# Substitutions in a minibinder against a PilZ domain-containing protein

The starting design is a 65-residue helical minibinder that rests its third and fourth helices against a PilZ domain-containing protein from unclassified Armatimonadota. All structures and binding outcomes here are in silico predictions, reflecting a model's assessment of the interface rather than measurement.

Target sequence: MSQPYGTDKRRYLRYDILDYVVIDLDNSATSINAVIVDISLGGLQIRSRDQLPVGELCSVRVGCADLPPLALRGEIRHSTLMENSDLFSTGLKFMPEGHSDRMAIAEYVHDIFQRQCDGLLVRPEM

Starting design: QEEEERELEKKIIKIFKKEFSPEEFRRFLAKFNNPPFREFLIELAEEFGDIEFLAEFIRRRLKKQ

Here is the predicted structure of the unmutated complex.
């Protein structure tokens, strides 16, 4: 019957960042390292070296270096080979459980928003 | 600007006028008049759809714990 799966309405503001994410797929023993290219309240857009299985659930860890880490459950929404590249464009939906997870997402994304607003208004010398 | 977004903005302001003390409300309005912050709050309200959650988030960001 009708397949609404690929017709998601994108309403989220997206914040361009370059950072690392570690993904542990439920059906894999190996952690996956990928690069985040943008983040929103709903999830991540990443670049991965492998195609990730669409629909598979996972554990996601973001912000390994500079911010308190964001650790959440997630789901792979799409993963397609990029044109003229050996990287996959992979979309990951956050699956927050409860108030604490939702607040963690909100505060983490807001911290990135504040960094970008500060960078937009004030440039460091040098 | 979309009319749906403007109606949500009005709803948020109206609710927080009653939710916050007068001093908290003034501090909230100062931040809310910053368009990037306003857009973030609107998206937060749409994604989580919970006024109590939004109020808690704003209190946390205003108090800087």
């Amino acid at each position: 019957m009708s397949q609404p799966y690929g017709t998601d309405k994108r309403r989220y503001l997206r914040y361009d960042i370059l950072d690392y994410v570690v993904i542990d797929l439920d059906n894999s023993a190996t952690s996956i390292n990928a690069v985040i290219v943008d983040i929103s309240l709903g999830g991540l857009q990443i670049r991965s070296r492998d195609q990730l299985p669409v629909g598979e659930l996972c554990s996601v860890r973001v912000g390994c270096a500079d911010l308190p880490p964001l650790a959440l459950r997630g789901e792979i929404r799409h993963s397609t080979l990029m044109e003229n590249s050996d990287l996959f464009s992979t979309g990951l939906k956050f699956m927050p459980e409860g108030h604490s997870d939702r607040m963690a997402i909100a505060e983490y994304v807001h911290d990135i928003f504040q960094r970008q607003c500060d960078g937009l208004l004030v440039r460091p010398e040098m | 600007q979309e009319e749906e977004e403007r109606e949500l903005e009005k709803k948020i302001i109206k609710i927080f006028k009653k939710e916050f003390s007068p001093e908290e409300f003034r501090r909230f309005l100062a931040k809310f008049n910053n368009p990037p912050f306003r857009e973030f709050l609107i998206e937060l309200a749409e994604e989580f759809g919970d006024i109590e959650f939004l109020a808690e988030f704003i209190r946390r960001r205003l108090k800087k714990q």

From the binder's third helix, F40 and L44 meet target L41 and the helical face that bears target A106 and V109. Binder P36 lies against target F113 and C117, F37 against target H110 and F48 against target R102, while E43 and E47 reach the loop around target Y12. From the fourth helix, F53 and F57 cover the target surface between R102 and H110, and R60 and R61 form salt bridges with its acidic side chains. This design is the first lead, and each candidate is built on and compared with the current lead.

## F53D and F57L

The candidate with F53D and F57L ranks far worse, and the model cannot place it reliably. In the lead, these fourth-helix rings together cover target R102, M103, A106, E107 and H110. Aspartate brings charge to a partly nonpolar patch and leucine offers less surface than phenylalanine, so either could be responsible.

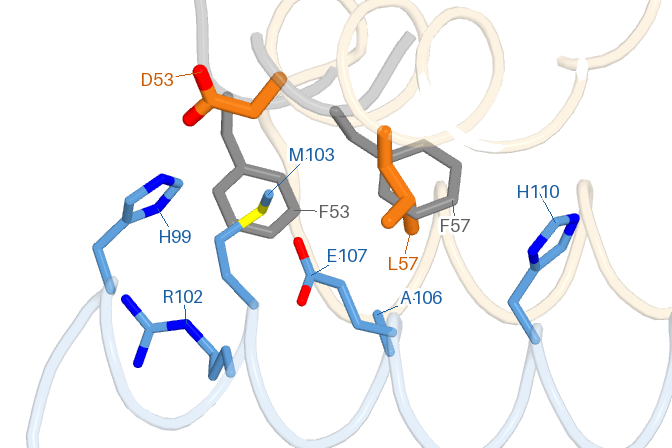
F57L and F53D near target R102, M103, A106 and H110, with old side chains in gray, new ones in orange and target residues in blue. The close-ups each come from a single predicted structure, whose polar contacts are dashed; only those that persist from model to model count as bonds in the text.

## P36Y and F57L

Combining P36Y with F57L also underperforms heavily in silico, leaving no dependable pose. Tyrosine is much bulkier than the third-helix proline that sits against target F113 and C117. The repeated F57L casts suspicion on the loss of the ring over target A106 and H110, although that substitution is not tested alone.

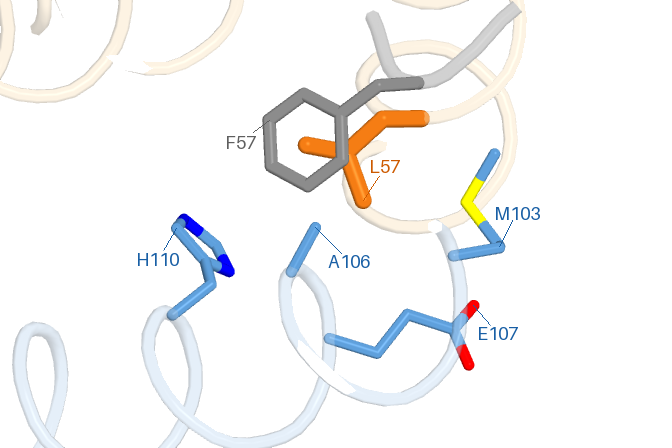
F57L beside target M103, A106, E107 and H110.

## P36D and K64R

With P36D and K64R, the candidate ranks about level with the lead and is not adopted. Binder D36 still touches target F113 but no longer C117, and neither residue at position 64 holds a steady contact. Elsewhere, binder E39 gains target L13 and F48 gains target I105, while R61 loses its hydrogen bond to target Q114. Proline therefore seems dispensable at position 36, at least in this pairing.

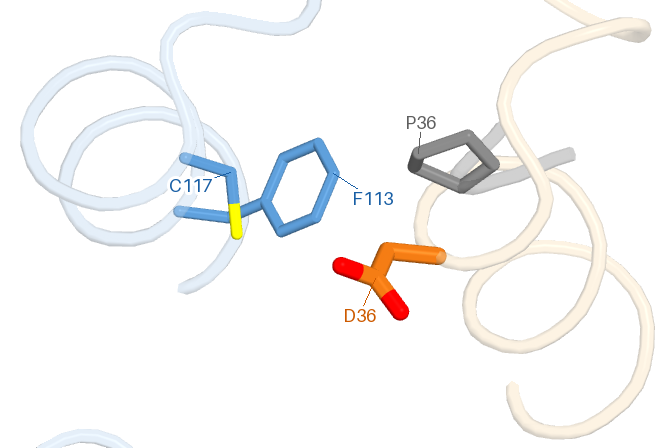
P36D beside target F113 and C117.

## E39W and E56Q

Predicted binding is essentially unchanged by E39W and E56Q, so the lead stays. Binder E39 only grazes target L13, and the large tryptophan finds no stable partner. On the fourth helix, Q56 retains the contact with target M103 and adds a hydrogen bond to target H99, while binder F53 loses target A106. The new bond brings no net gain here.

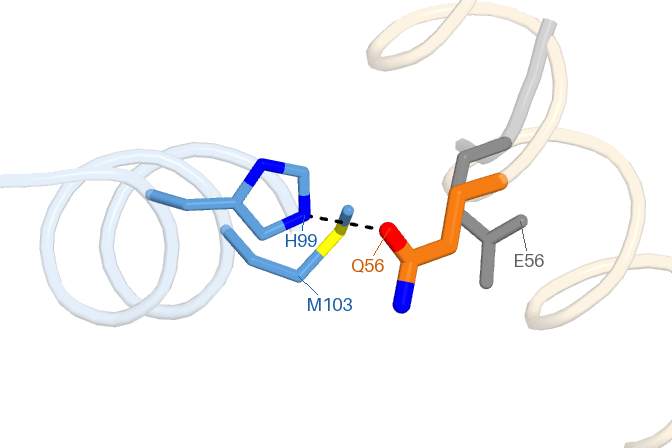
E56Q with target H99 and M103.

## F48N and F53V

The F48N and F53V candidate is much less likely to bind, by the model, and its placement is uncertain. Both original rings lie against target R102, with F53 extending to target M103 and A106. A small polar amide and a short branched side chain probably leave this end of the site poorly covered.

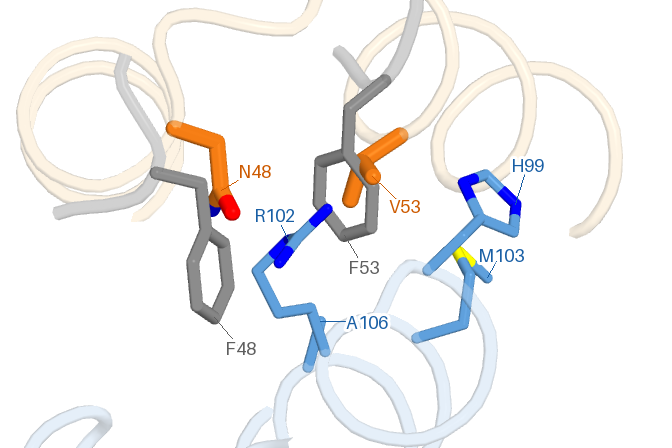
F53V and F48N near target H99, R102, M103 and A106.

## E56I and F57V

E56I with F57V ranks worse and yields no trustworthy pose. Both positions contact target M103 in the lead. Isoleucine could in principle suit that methionine, but valine is unlikely to span the surface out to target H110 as F57 does. Both new residues also branch at the beta carbon, which tends to disfavor helices.

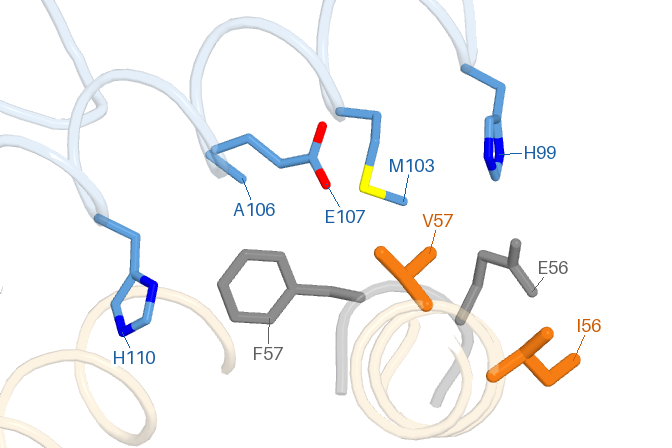
F57V and E56I laid onto the earlier design's pose, near target M103, A106, E107 and H110.

## F53L and R61Q

The candidate carrying F53L and R61Q outperforms the starting design in silico and becomes the current lead. Binder L53 keeps target R102 and M103 but releases A106. Q61 retains a hydrogen bond to target H110, giving up arginine's salt bridges with target E107 and D111 and its bond to Q114. Binder F48 gains target I105, whereas P36 loses target C117, and E43 and E47 lose their hydrogen bonds to the target loop.

Leucine may let the neighboring F48 settle more snugly, but the gain cannot be assigned to either substitution. The salt bridges at position 61 appear unnecessary.

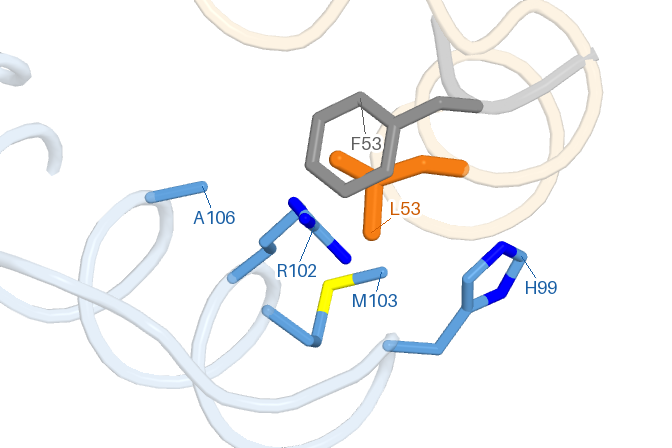
F53L among target H99, R102, M103 and A106.

## E47N and Q61H

E47N together with Q61H is predicted to bind far worse. Binder N47 still touches target L41, as the glutamate does, and H61 stays against target H110 without glutamine's hydrogen bond. These modest changes do not readily explain so large a drop.

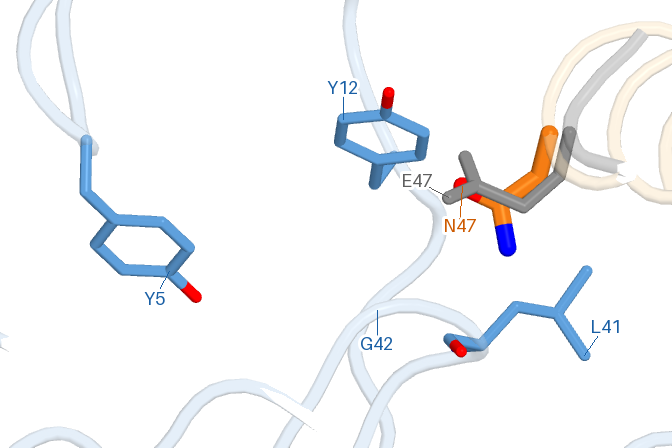
E47N near target Y5, Y12, L41 and G42.

## P36L and L44I

The pairing of P36L and L44I underperforms the current lead in silico. Binder L36 loses the steady contact that proline makes with target F113, while I44 preserves leucine's contacts with target L41 and A106. The cost could come from the uncovered F113 or from isoleucine's different shape within the third helix.

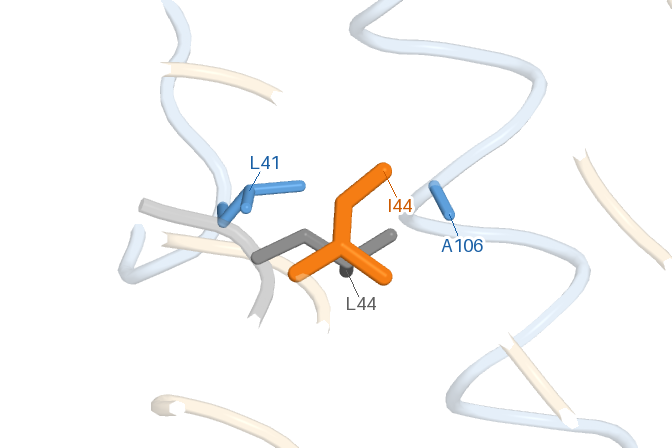
L44I with target L41 and A106.

## P36N and F40Y

With P36N and F40Y, the ranking falls sharply and the model settles on no reliable arrangement. Binder F40 normally lies among target L41, V109 and H110, where an added hydroxyl could be crowded or buried without a partner. Asparagine also replaces the proline next to target F113, so the tyrosine cannot be singled out.

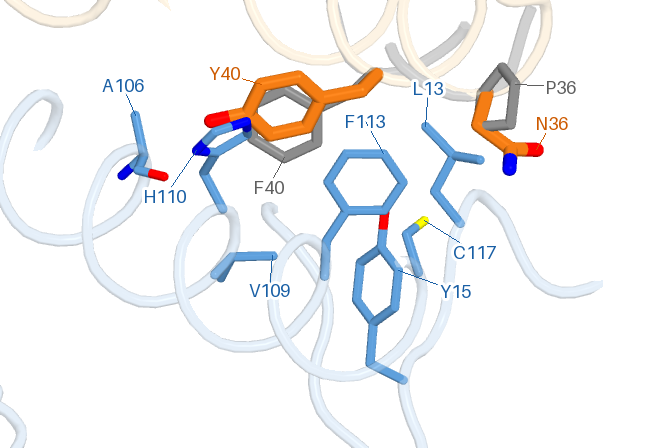
F40Y and P36N laid onto the earlier design's pose, near target L13, Y15, V109, H110 and F113.

## E47Q and E56M

The E47Q and E56M candidate is less likely to bind, by the model. Binder position 47 shifts from target L41 to Y12, M56 keeps the contact with target M103, and binder E43 regains its hydrogen bond to the backbone of target L13. Removing these negative charges may be unfavorable near target arginines, though neither glutamate forms a salt bridge in the lead.

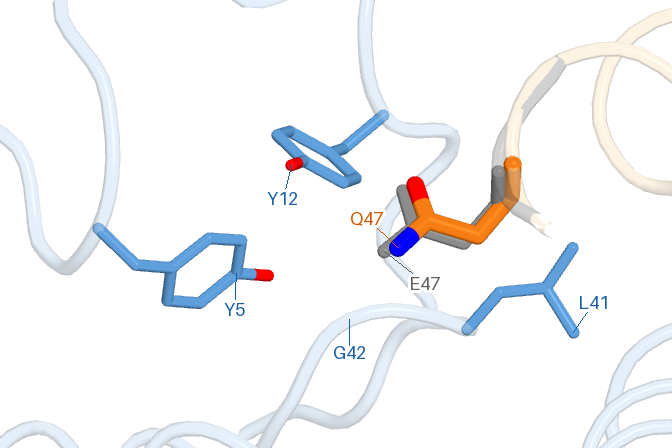
E47Q near target Y5, Y12, L41 and G42.

## L44F and F57M

L44F plus F57M ranks far worse, with no well-defined pose. Binder L44 fits against target L41 and A106, where a rigid ring may be too bulky. Methionine at position 57 stays hydrophobic but lacks the flat face that phenylalanine presents to target M103, A106, E107 and H110.

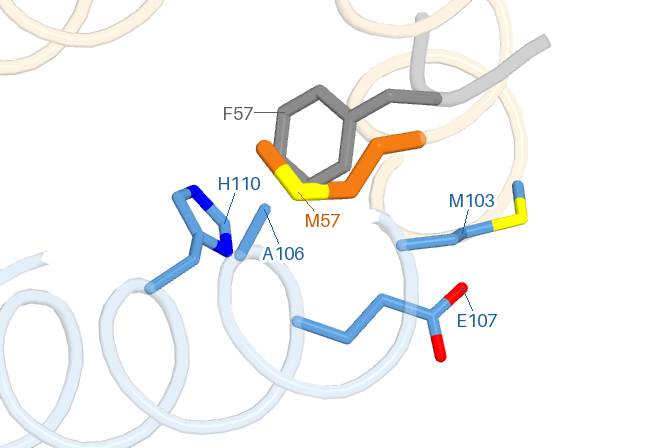
F57M beside target M103, A106, E107 and H110.

## E43N and L53P

A large drop in predicted binding follows E43N and L53P. Binder N43 forms hydrogen bonds to the backbone of target R11 and L13 and stays near Y12, but loses L41. P53 abandons target R102 and M103 for H99. Binder F48 trades target I105 for M103, E47 exchanges target L41 for a hydrogen bond to Y12, and F37 gains target F113. Proline may distort the fourth helix, and the added hydrogen bonds do not rescue the candidate.

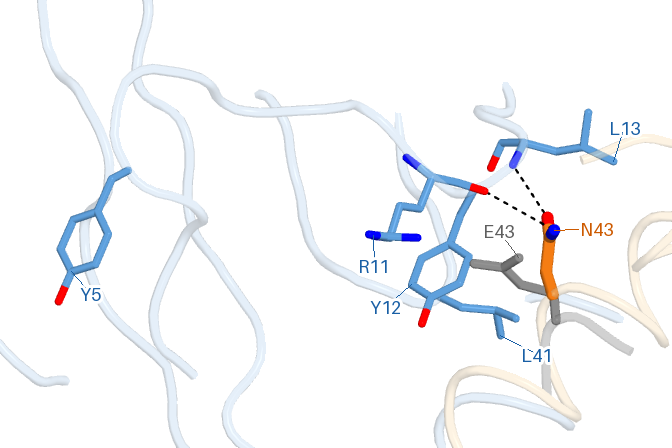
E43N beside target Y5, R11, Y12, L13 and L41.

## E39N and R60W

The candidate with E39N and R60W ranks worse. Binder position 39 has no steady contact before or after. W60 lies against target M103 and E107 but cannot reproduce arginine's salt bridge with E107. Binder F57 also loses target E107, while E56 gains target H99. The missing charge pair is the more plausible cause.

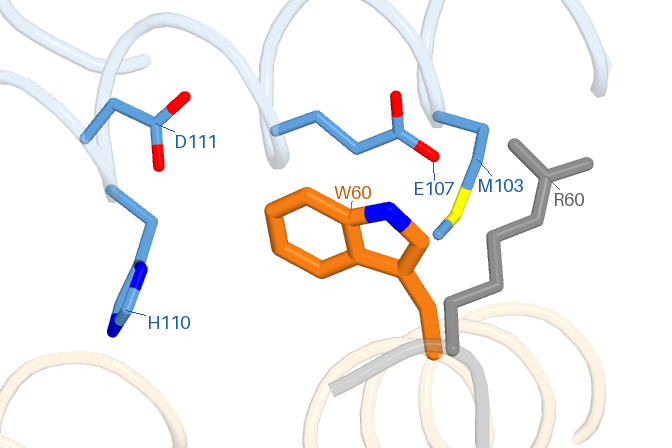
R60W near target M103, E107, H110 and D111.

## E39L and F40A

E39L and F40A underperform by a wide margin in silico, and the binder's position becomes uncertain. Binder E39 has no stable contact to lose, whereas alanine strips away the ring that meets target L41, V109 and H110. A gap in this hydrophobic center is the likeliest explanation.

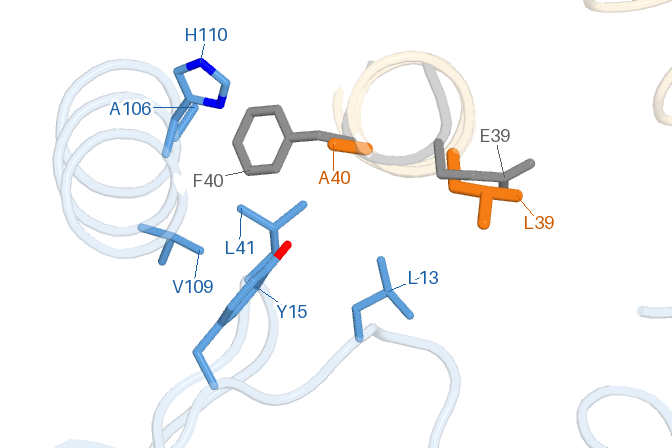
F40A and E39L near target L13, Y15, L41, V109 and H110.

## E43Q and L53I

With E43Q and L53I, the design is predicted to bind worse. Binder Q43 keeps target Y12 and L13 and bonds to the L13 backbone, but loses L41. I53 adds target H99 to R102 and M103, and binder E47 regains its hydrogen bond to target Y12. As with E43N, added loop bonds accompany a lost L41 contact and a poorer rank, though both candidates also replace L53 with a less helix-friendly residue.

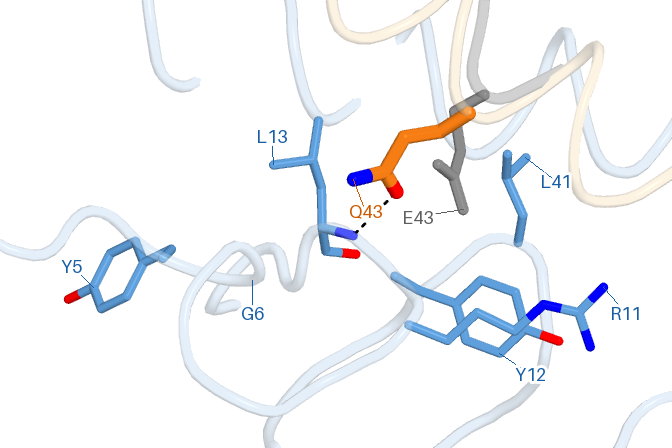
E43Q beside the target loop residues R11, Y12, L13 and L41.

## L44M and A45Y

The L44M and A45Y candidate ranks better and takes over as the current lead. Binder M44 meets target L41 and A106 just as leucine does, and neighboring position 45 has no steady target contact as either alanine or tyrosine. Flexible methionine may fit this space more closely, or tyrosine may support the binder's own fold. The contacts do not distinguish these possibilities.

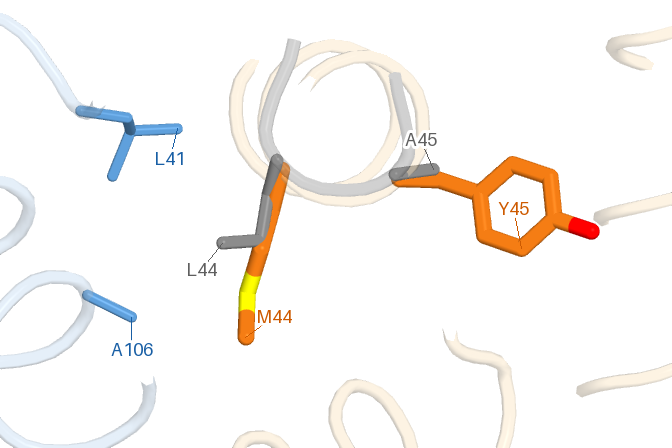
L44M and A45Y, shown with target L41 and A106.

## F20L and K31M

F20L with K31M outperforms the current lead in silico and is carried forward. Neither binder position, 20 in a loop or 31 in the second helix, contacts the target steadily before or after. Hydrogen bonds from binder D50 to target H99 and from Q61 to target H110 disappear. The interface contacts do not explain the gain, which may arise within the binder's fold.

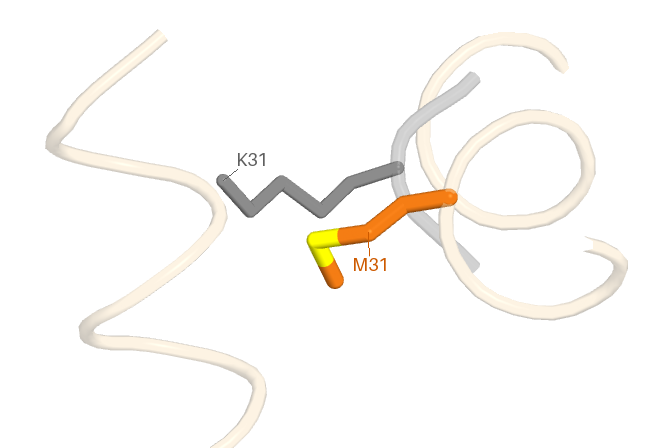
K31M, with no target residue close enough to be drawn.

## The final design

This last candidate is the best overall, carrying F20L, K31M, L44M, A45Y, F53L and R61Q. It ranks far better than the starting design, and the model is confident in its interface.

Final design: QEEEERELEKKIIKIFKKELSPEEFRRFLAMFNNPPFREFLIEMYEEFGDIELLAEFIRRQLKKQ

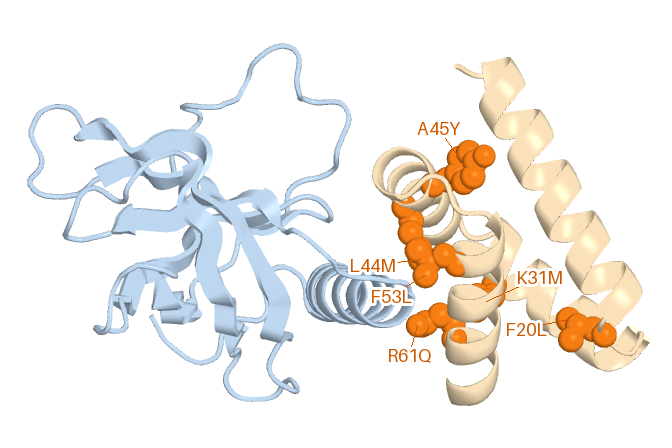
The final complex, with the target in pale blue, the binder in pale orange and side chains that differ from the start as orange spheres.

## What the predictions favor at this target

The predictions favor a hydrophobic core laid across target L41 and the helix running from H99 to F113. Binder F40 covers target L41, A106, V109 and H110, and F57 covers target M103, A106, E107 and H110. Every candidate replacing either ring ranks worse, although each carries a second substitution. Binder F37 adds contact with target H110, and F48 with target R102 and I105.

Between these rings, the model prefers medium-sized nonpolar side chains: methionine at binder position 44 against target A106, and leucine at 53 against target H99, R102 and M103. Candidates with isoleucine or phenylalanine at 44, or aspartate, valine, isoleucine or proline at 53, fare worse.

At the rim, the predictions support keeping binder R60 paired with target E107, and glutamates at 43 and 47 beside target L41. Binder K64 also pairs with target D111 in the final design. Position 36 carries proline against target F113 and tolerates aspartate, while candidates with tyrosine, leucine or asparagine there underperform. Trading core coverage for extra peripheral hydrogen bonds is best avoided, and positions away from the interface deserve attention because they too can improve predicted binding.